Target (a nuclear transport factor 2 family protein from Alphaproteobacteria): MDYEEKHKLARAFLSVLANPDEATAGAVTSPDMVWSFPGSSRISGEAHGLEQIMKRARTIAEFGVKVEIQHATFDLAGRVSMILHNTAFRNGRNLDERVSAVFTLRGDKIVRLDTYLSDVAMAETFFS

Starting binder (a 64-residue minibinder): SDDEIMFSVVADEDGKKRVYFLKLSADSEDDGVKVTKIKRHPDGSADVTVRLKNGKETTKHVLK

Predicted starting complex, target first:
């Protein structure tokens, strides 16, 4: 896949965080996909496969997270890093963070998403 | 402005992953991790090289 195709695949997955849609997620993820999310919140840890991925995606959407995609970067290993600015307000708590979403691809499918946060503790509080 | 564009680098430090957030700027640094080279392309994209704490360099391609 060239850079533009990789970018499109990552954006398709990220659209699921704003508007969860299992068909869209299933079209771009491998059956063995793992989504790693840092910290010890209700959405943290490894989500394995479409069912767990969708459960996490629905929770993020229910918490009202607005996902703003800023830039794509690509490394020599062929991974796509999407820089996000995520904001939300819920139950008197603010989420305001930068996110590095690092996608590992195989063929035309996502096999791994490693999420890195600018402030893990703040996110733990927000998603608690 | 391109100088406000942020990107990230993930480094393996003693078996743990750590993320650094940097700007697309020649003077950008985050806790000892530094931008050392920027090559801009006519289409508005750039290749940015970052020196990690262990002295190794990595290069990322940044799309606008």
């Amino acid at each position: 896949m060239d850079y533009e195709e990789k970018h499109k695949l990552a954006r398709a997955f990220l659209s699921v965080l704003a508007n969860p849609d299992e068909a869209t997620a299933g079209a771009v993820t491998s059956p063995d996909m793992v989504w790693s999310f840092p910290g010890s919140s209700r959405i943290s840890g490894e989500a394995h496969g479409l069912e767990q991925i969708m459960k996490r995606a629905r929770t993020i959407a229910e918490f009202g997270v607005k996902v703003e995609i800023q830039h794509a970067t690509f490394d020599l290993a062929g991974r796509v890093s999407m820089i996000l600015h995520n904001t939300a307000f819920r139950n008197g708590r603010n989420l305001d963070e930068r996110v590095s979403a690092v996608f590992t691809l195989r063929g035309d499918k996502i096999v791994r998403l490693d999420t890195y946060l600018s402030d893990v503790a703040m996110a733990e509080t927000f998603f608690s | 402005s391109d100088d406000e564009i942020m990107f990230s680098v993930v480094a393996d430090e003693d078996g743990k992953k750590r993320v650094y957030f940097l700007k697309l700027s020649a003077d950008s640094e985050d806790d000892g991790v530094k931008v050392t080279k920027i090559k801009r392309h006519p289409d508005g994209s750039a290749d940015v090289t970052v020196r990690l704490k262990n002295g190794k360099e990595t290069t990322k391609h940044v799309l606008k």

The site lay mostly on the target's beta strands, with helical residues Y3 and H7 to one side. Binder strand 6 paired its backbone with target A72 and F74, while binder strands 1 and 2 lay against target R98 to S100, Y116 and S118. Every structure and outcome here is a computed prediction, with no measured affinity behind it. Each variant was built on the best design so far, which I call the parent.

The first variant was M6N/K60Y. Binder M6, in strand 1, had rested on target R98, and K60, in strand 6, had lain against T73 and hydrogen-bonded to S81. The pair probably left the binder holding the target more tightly, and it became the parent. N6 made a backbone hydrogen bond to target H71, Y60 covered T73 and D75, and binder F21 picked up I83. A broad ring plausibly suits this stretch of sheet, but either edit could have supplied the gain.

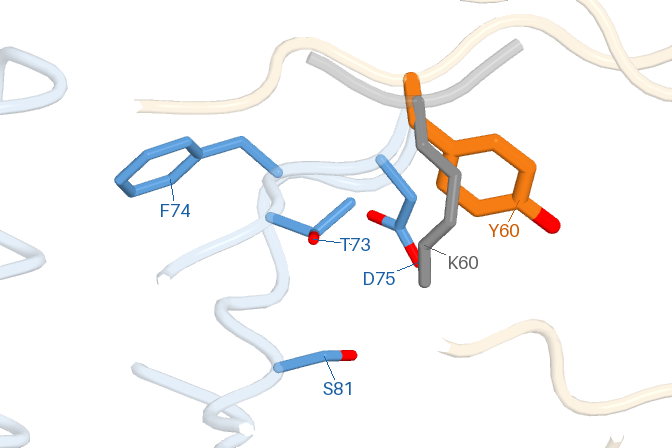
K60Y near target T73, F74, D75 and S81, with the old side chain in gray, the new one in orange and target residues in blue. Dashes in these pictures mark polar contacts in a single prediction; only those that persist from model to model count as bonds in the text.

K64T changed the binder's C-terminal residue, which only grazed target H71. The predicted result was a neutral change, so the parent stayed. Threonine grazed H71 too, suggesting that the lysine contributed little. Elsewhere, some contacts shifted away from target Y116 and toward R79, with no net benefit.

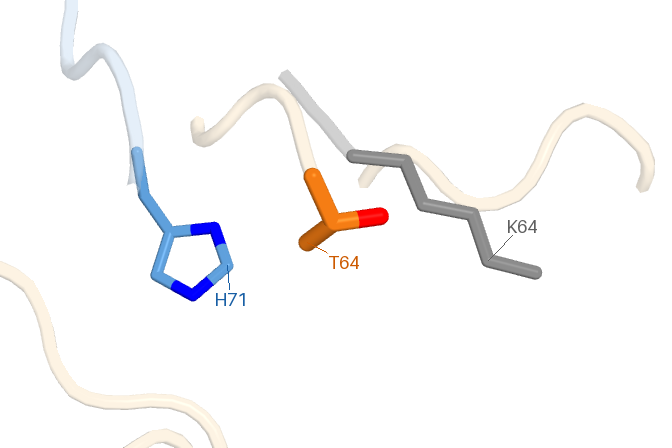
K64T beside target H71.

V62I added a carbon to a strand 6 residue that lightly touched target A72 and T73. This decreased the predicted affinity sharply. I62 brushed those residues and H71, and binder N6 lost its backbone bond to H71. The extra bulk may have disturbed the strand pairing, though such light contacts hardly explain so large a drop.

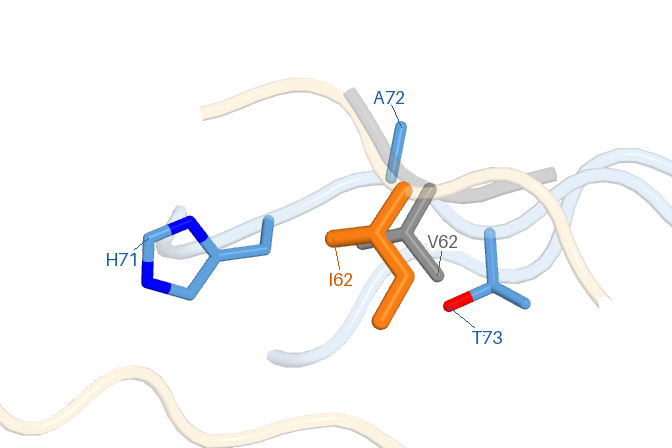
V62I with target H71, A72 and T73.

E4R reversed the charge of a binder loop residue at the fringe of target H71. Afterward, the binder showed a modelled loss in affinity relative to the parent. R4 found no lasting partner, and binder V10 traded target Y116 for V102. The contacts offered no clear cause.

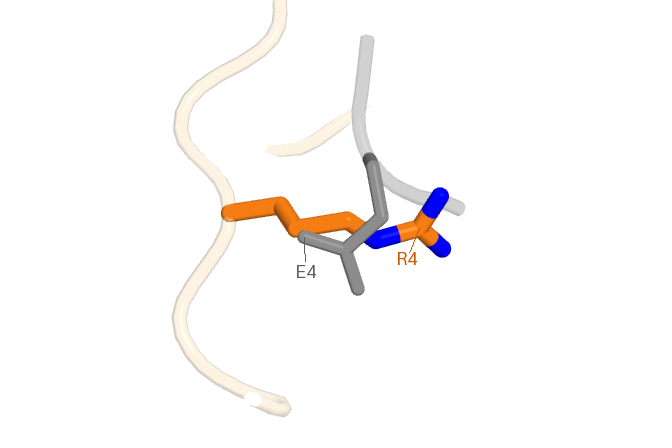
E4R, with the old binder laid onto the new pose and no target residue close enough to draw.

K17Q replaced a strand 2 lysine that leaned on target Y116. This variant's affinity probably rose above the parent's, and the edit was carried forward. Q17 hydrogen-bonded to target R79, D114 and Y116, and binder S8 gained bonds to T73 and S81, although a few other contacts lapsed. An amide can both donate and accept hydrogen bonds, which likely suited a patch holding both charges. Removing a positive charge near R79 may also have helped.

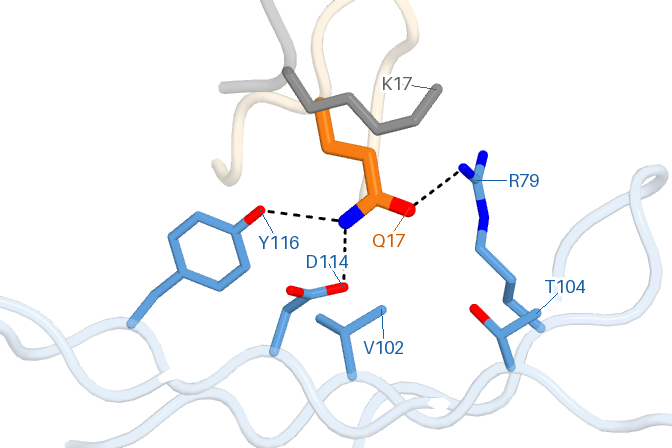
K17Q among target R79, V102, T104, D114 and Y116, with the old binder laid onto the new pose.

T58V/L63G altered strand 6, where T58 skimmed target L76, and L63 nestled against H7 and F74 while pairing its backbone with A72. Against the parent, it was predicted to be weaker. V58 made no stable contact, and G63 kept only the backbone bond. Losing the leucine's hydrophobic contact is the likelier cause, especially as glycine also loosens strands, but T58V was not tested alone.

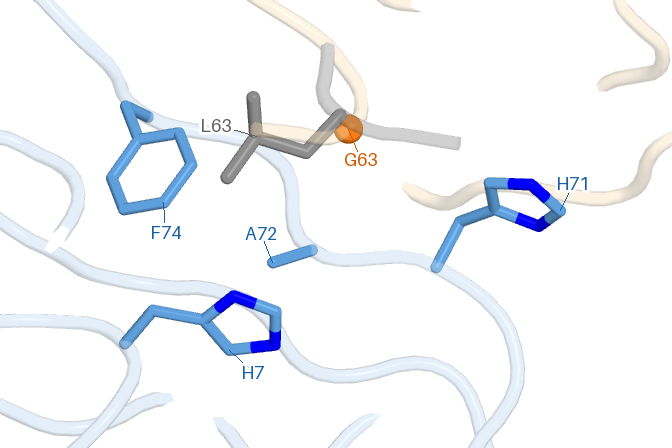
L63G with target H7, H71, A72 and F74.

S8P/Q17N changed two of the binder's hydrogen-bonding residues: S8 had engaged target T73, S81 and S100, and Q17 had engaged R79, D114 and Y116. These edits probably left the binder far less tightly bound. No reliable pose emerged, so the new contacts are unknown. Proline lacks both serine's hydroxyl and a backbone NH, while asparagine has less reach than glutamine, and either could have mattered.

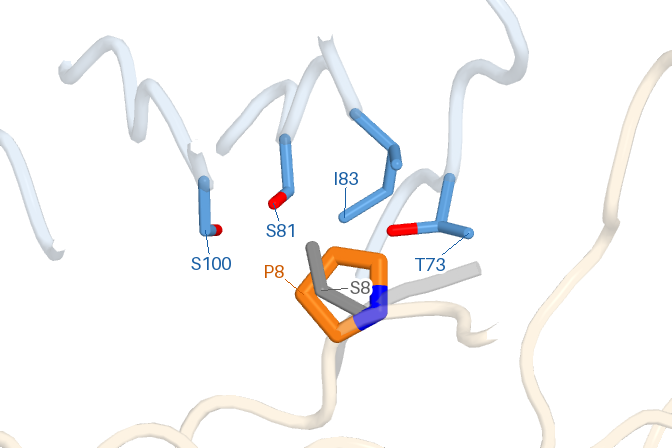
S8P with target T73, S81, I83 and S100.

H61W/L63V edited the strand 6 residues bonded to the backbone of target F74 and A72. H61 had also lain against Y3 and F74, and L63 against H7 and F74. In sum, the prediction was a setback. W61 reproduced the histidine's contacts, whereas V63 kept A72 and F74 but missed H7. As with glycine, a shorter residue at 63 may have failed to reach the helix, though the tryptophan could share the blame.

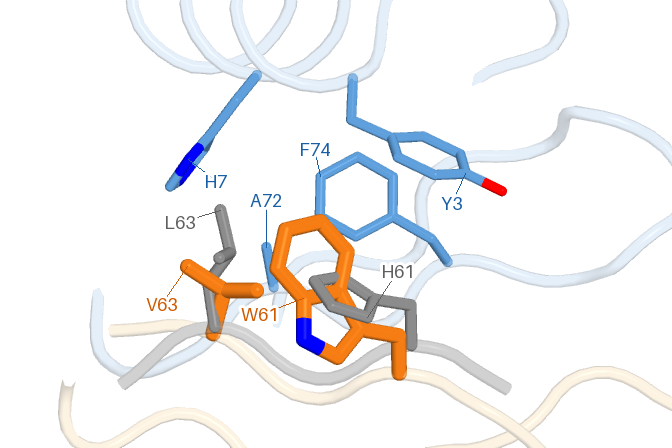
H61W and L63V with target Y3, H7, A72 and F74.

Q17N/K64L shortened the amide bonded to target R79, D114 and Y116 and replaced the terminal lysine near H71. The change decreased the binder's computed affinity. N17 merely brushed R79 and Y116, and L64 remained peripheral. Binder S8 also lost a bond to S81, and binder D12 lost a salt bridge to R79 that the parent had. Since position 64 had tolerated threonine, I suspect the amide was simply too short.

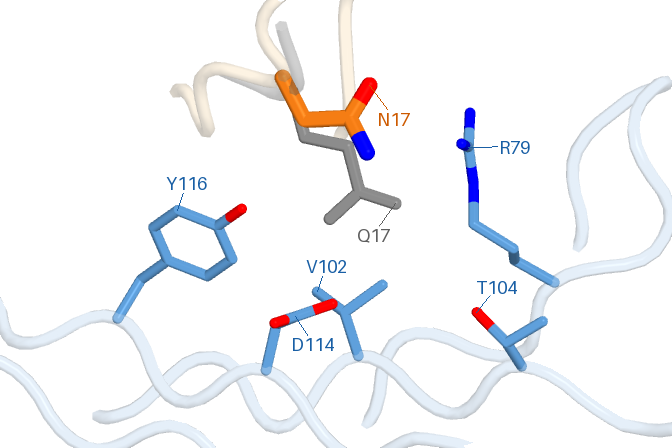
Q17N among target R79, V102, T104, D114 and Y116.

F21Y/Y60W enlarged two binder rings. F21, in strand 2, had sat on target I83, R98, V99 and S100, and Y60 on T73 and D75. After these edits, the binder showed a large predicted loss in affinity, and its placement was uncertain. A hydroxyl pushed into the partly hydrophobic site at 21, or an oversized ring at 60, could each account for that.

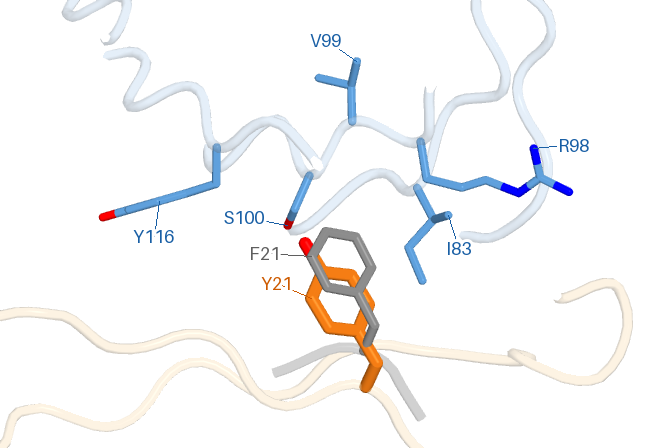
F21Y with target I83, R98, V99, S100 and Y116.

V10P/R18K changed V10, in strand 1, which by now rested on target R79 and V102, and R18, in strand 2, which had no consistent target contact. The variant's affinity probably climbed above the parent's, and both edits were kept. P10 retained the valine's partners and added S81, while K18 just reached Y116. The compact, rigid ring may have fitted this spot more snugly, but its share of the gain was not isolated.

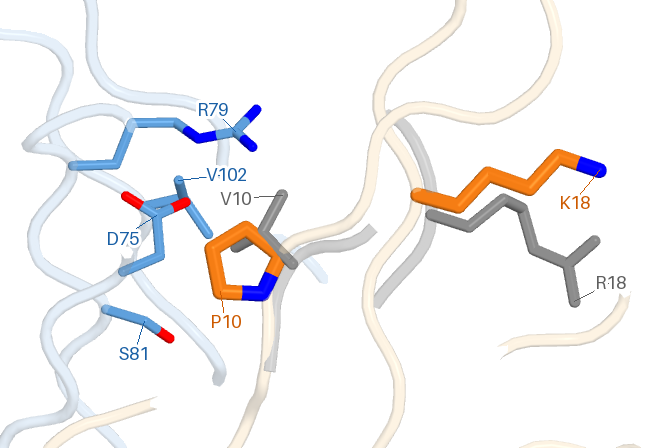
The V10P edit of V10P/R18K with target D75, R79, S81 and V102.

I5Y/Q17E replaced a binder loop residue lying on target H71 and the glutamine bonded to R79, D114 and Y116. Compared with the parent, it was modelled as much weaker. Y5 still lay on H71. E17 formed a salt bridge with R79 but gave up the glutamine's hydrogen bonds, and binder D12 lost its own bridge to R79. A carboxylate cannot normally donate hydrogen bonds and would repel D114, so I suspect Q17E more than I5Y.

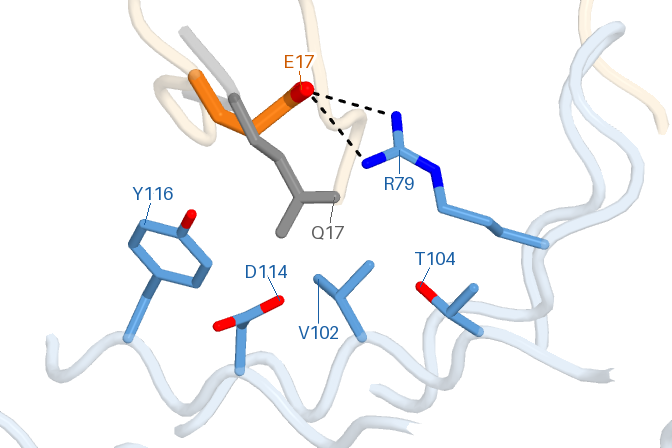
Q17E among target R79, V102, T104, D114 and Y116.

F7T removed a strand 1 ring that made only glancing contact with target T73 and I83. It probably left the binder holding the target far more weakly, and no dependable pose was found. Those faint contacts do not explain the size of the loss. The phenylalanine may have supported the binder's own fold.

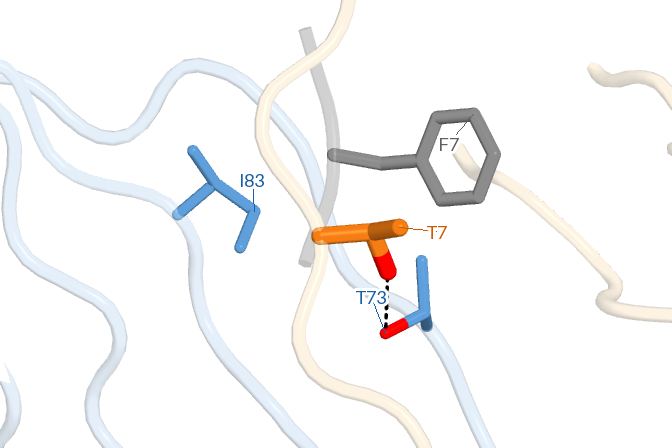
F7T with target T73 and I83.

P10E put an acid in place of the proline seated on target R79, S81 and V102. The computed verdict was a major setback, with no trustworthy model of the complex. Valine and proline had both been accommodated here, so the spot probably favors a small nonpolar residue, despite the nearby arginine.

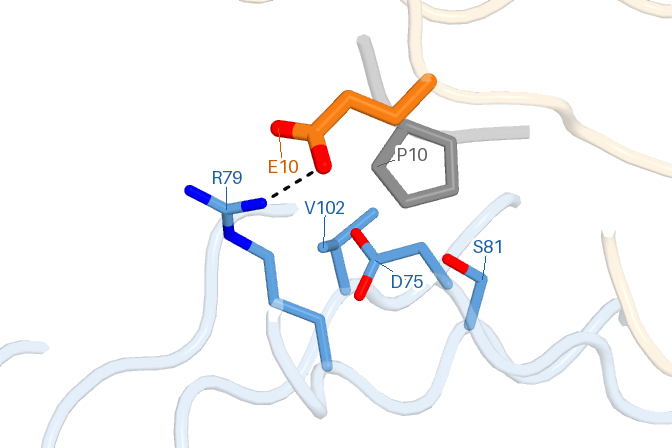
P10E with target D75, R79, S81 and V102.

N6D/Q17P changed binder N6, now only loosely near target H71, I83 and R98, along with Q17 and its bonds to R79, D114 and Y116. Together they cut the predicted affinity steeply. D6 settled against I83, P17 scarcely met Y116, and the bridge from binder D12 to R79 disappeared. Proline could replace neither the glutamine's side-chain bonds nor its backbone bond to Y116, a likely cause, although a charge against I83 may also have cost something.

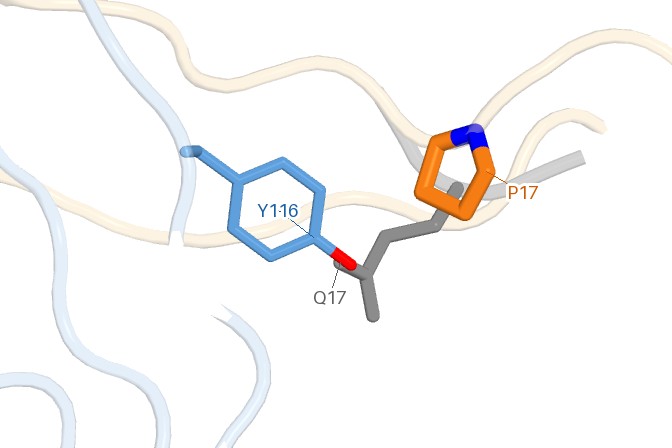
Q17P beside target Y116, with the old binder laid onto the new pose.

K64H returned to the terminal lysine, which skirted target Q70 and H71. With this edit, the binder showed predicted parity with the parent, which was retained. H64 sat more closely against both residues, but extra contact at a presumably mobile chain end seemed to be worth little.

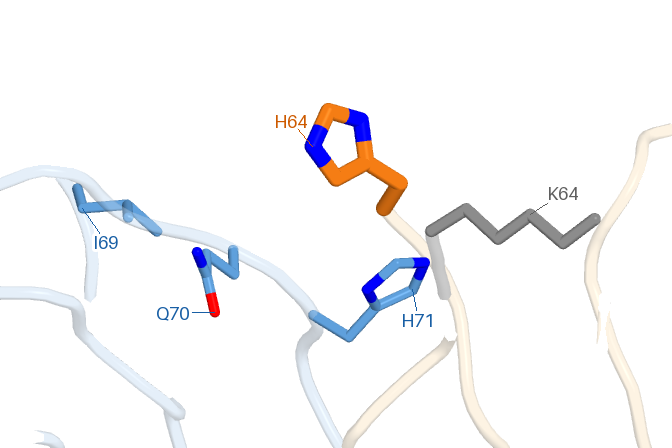
K64H with target I69, Q70 and H71.

N6L/L63N made the lightly engaged position 6 hydrophobic and put a polar residue in place of the leucine on target H7 and F74. The variant's affinity probably sank far below the parent's, and its pose could not be settled. An amide against F74 would be a poor substitute for leucine, in line with the other replacements at 63, but N6L may have contributed.

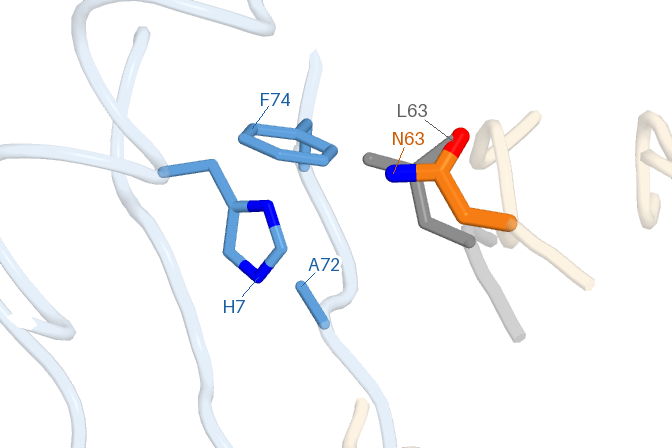
L63N with target H7, A72 and F74, the variant laid onto the earlier design's pose.

V19L/Y60N changed the strand 2 valine on target Y116 and the tyrosine over T73 and D75. Relative to the parent, it was predicted to be much weaker. L19 added V102, but N60 only skimmed T73, F74 and D75, and binder S8 lost its bonds to T73 and S81. Either the missing ring or the bulkier leucine could have shifted strand 1 out of position.

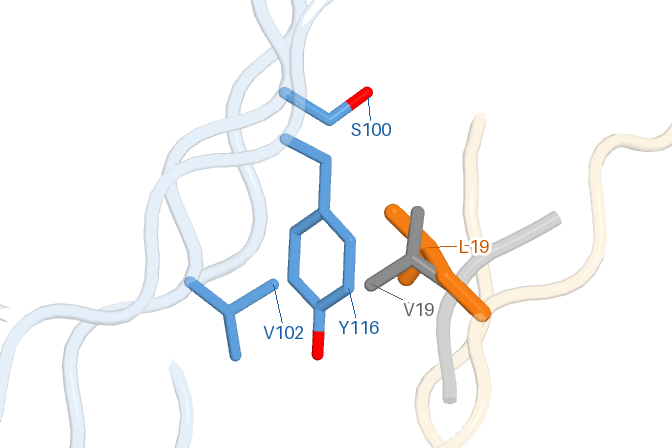
V19L with target S100, V102 and Y116.

A11G/Y60F trimmed a strand 1 alanine that grazed target R79 and took the hydroxyl off the tyrosine on T73 and D75. This probably left the binder far less tightly bound. G11 had no stable contact and F60 kept only D75. Binder S8 lost its backbone bonds to T73 and S81, and P10 slipped off V102. The hydroxyl may have helped seat the ring, or glycine may have made strand 1 too flexible.

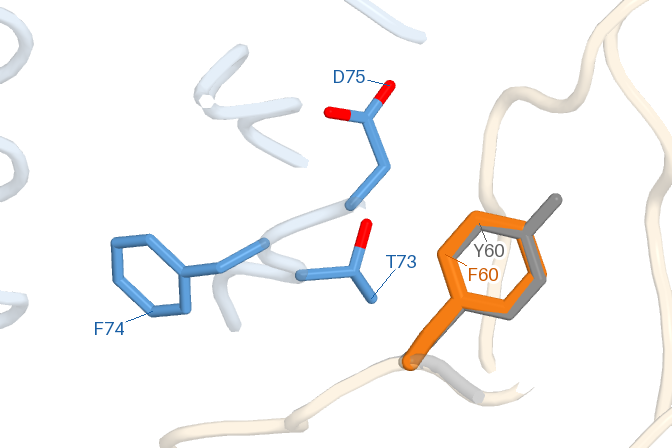
Y60F with target T73, F74 and D75.

The best design overall carried M6N/V10P/K17Q/R18K/K60Y. It was predicted to bind far better than the starting binder, and its interface was modelled with confidence.

Final sequence: SDDEINFSVPADEDGKQKVYFLKLSADSEDDGVKVTKIKRHPDGSADVTVRLKNGKETTYHVLK

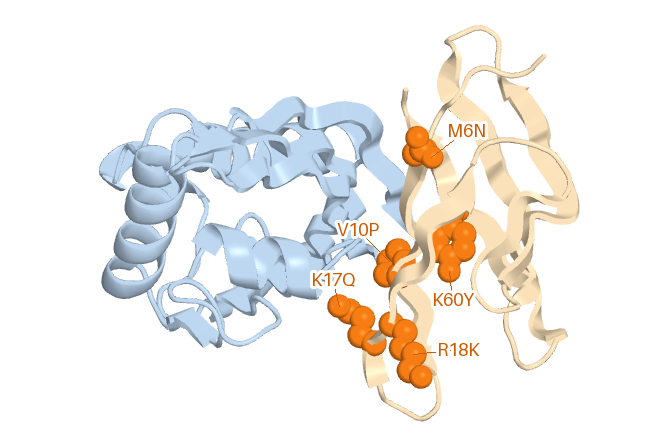
The whole final complex, with the target in pale blue, the binder in pale orange and side chains that differ from the start as orange spheres.

For this target, the predictions favored a binder strand paired with the backbone of target A72 and F74, with leucine at binder 63 reaching H7 and F74, histidine at 61 against Y3, and tyrosine at 60 over T73 and D75. Across the sheet, they favored a long, neutral amide at binder 17 linking target R79, D114 and Y116, the one gain traced to a single edit. Around it, the best model had a compact nonpolar residue at 10 on V102, serine at 8 bonded to T73, S81 and S100, aspartate at 12 paired with R79, valine at 19 on Y116, phenylalanine at 21 over I83 and R98 to S100, and isoleucine at 5 on H71.

The predictions argued against an acid at binder 10 and against F7T, V62I and E4R, even though those three residues made little target contact. With less certainty, because the edits came in pairs, they also disfavored a shorter or acidic residue at 17, proline at 8 or 17, a smaller or polar residue at 63, and replacing Y60. Position 64 appeared tolerant, but offered no predicted gain.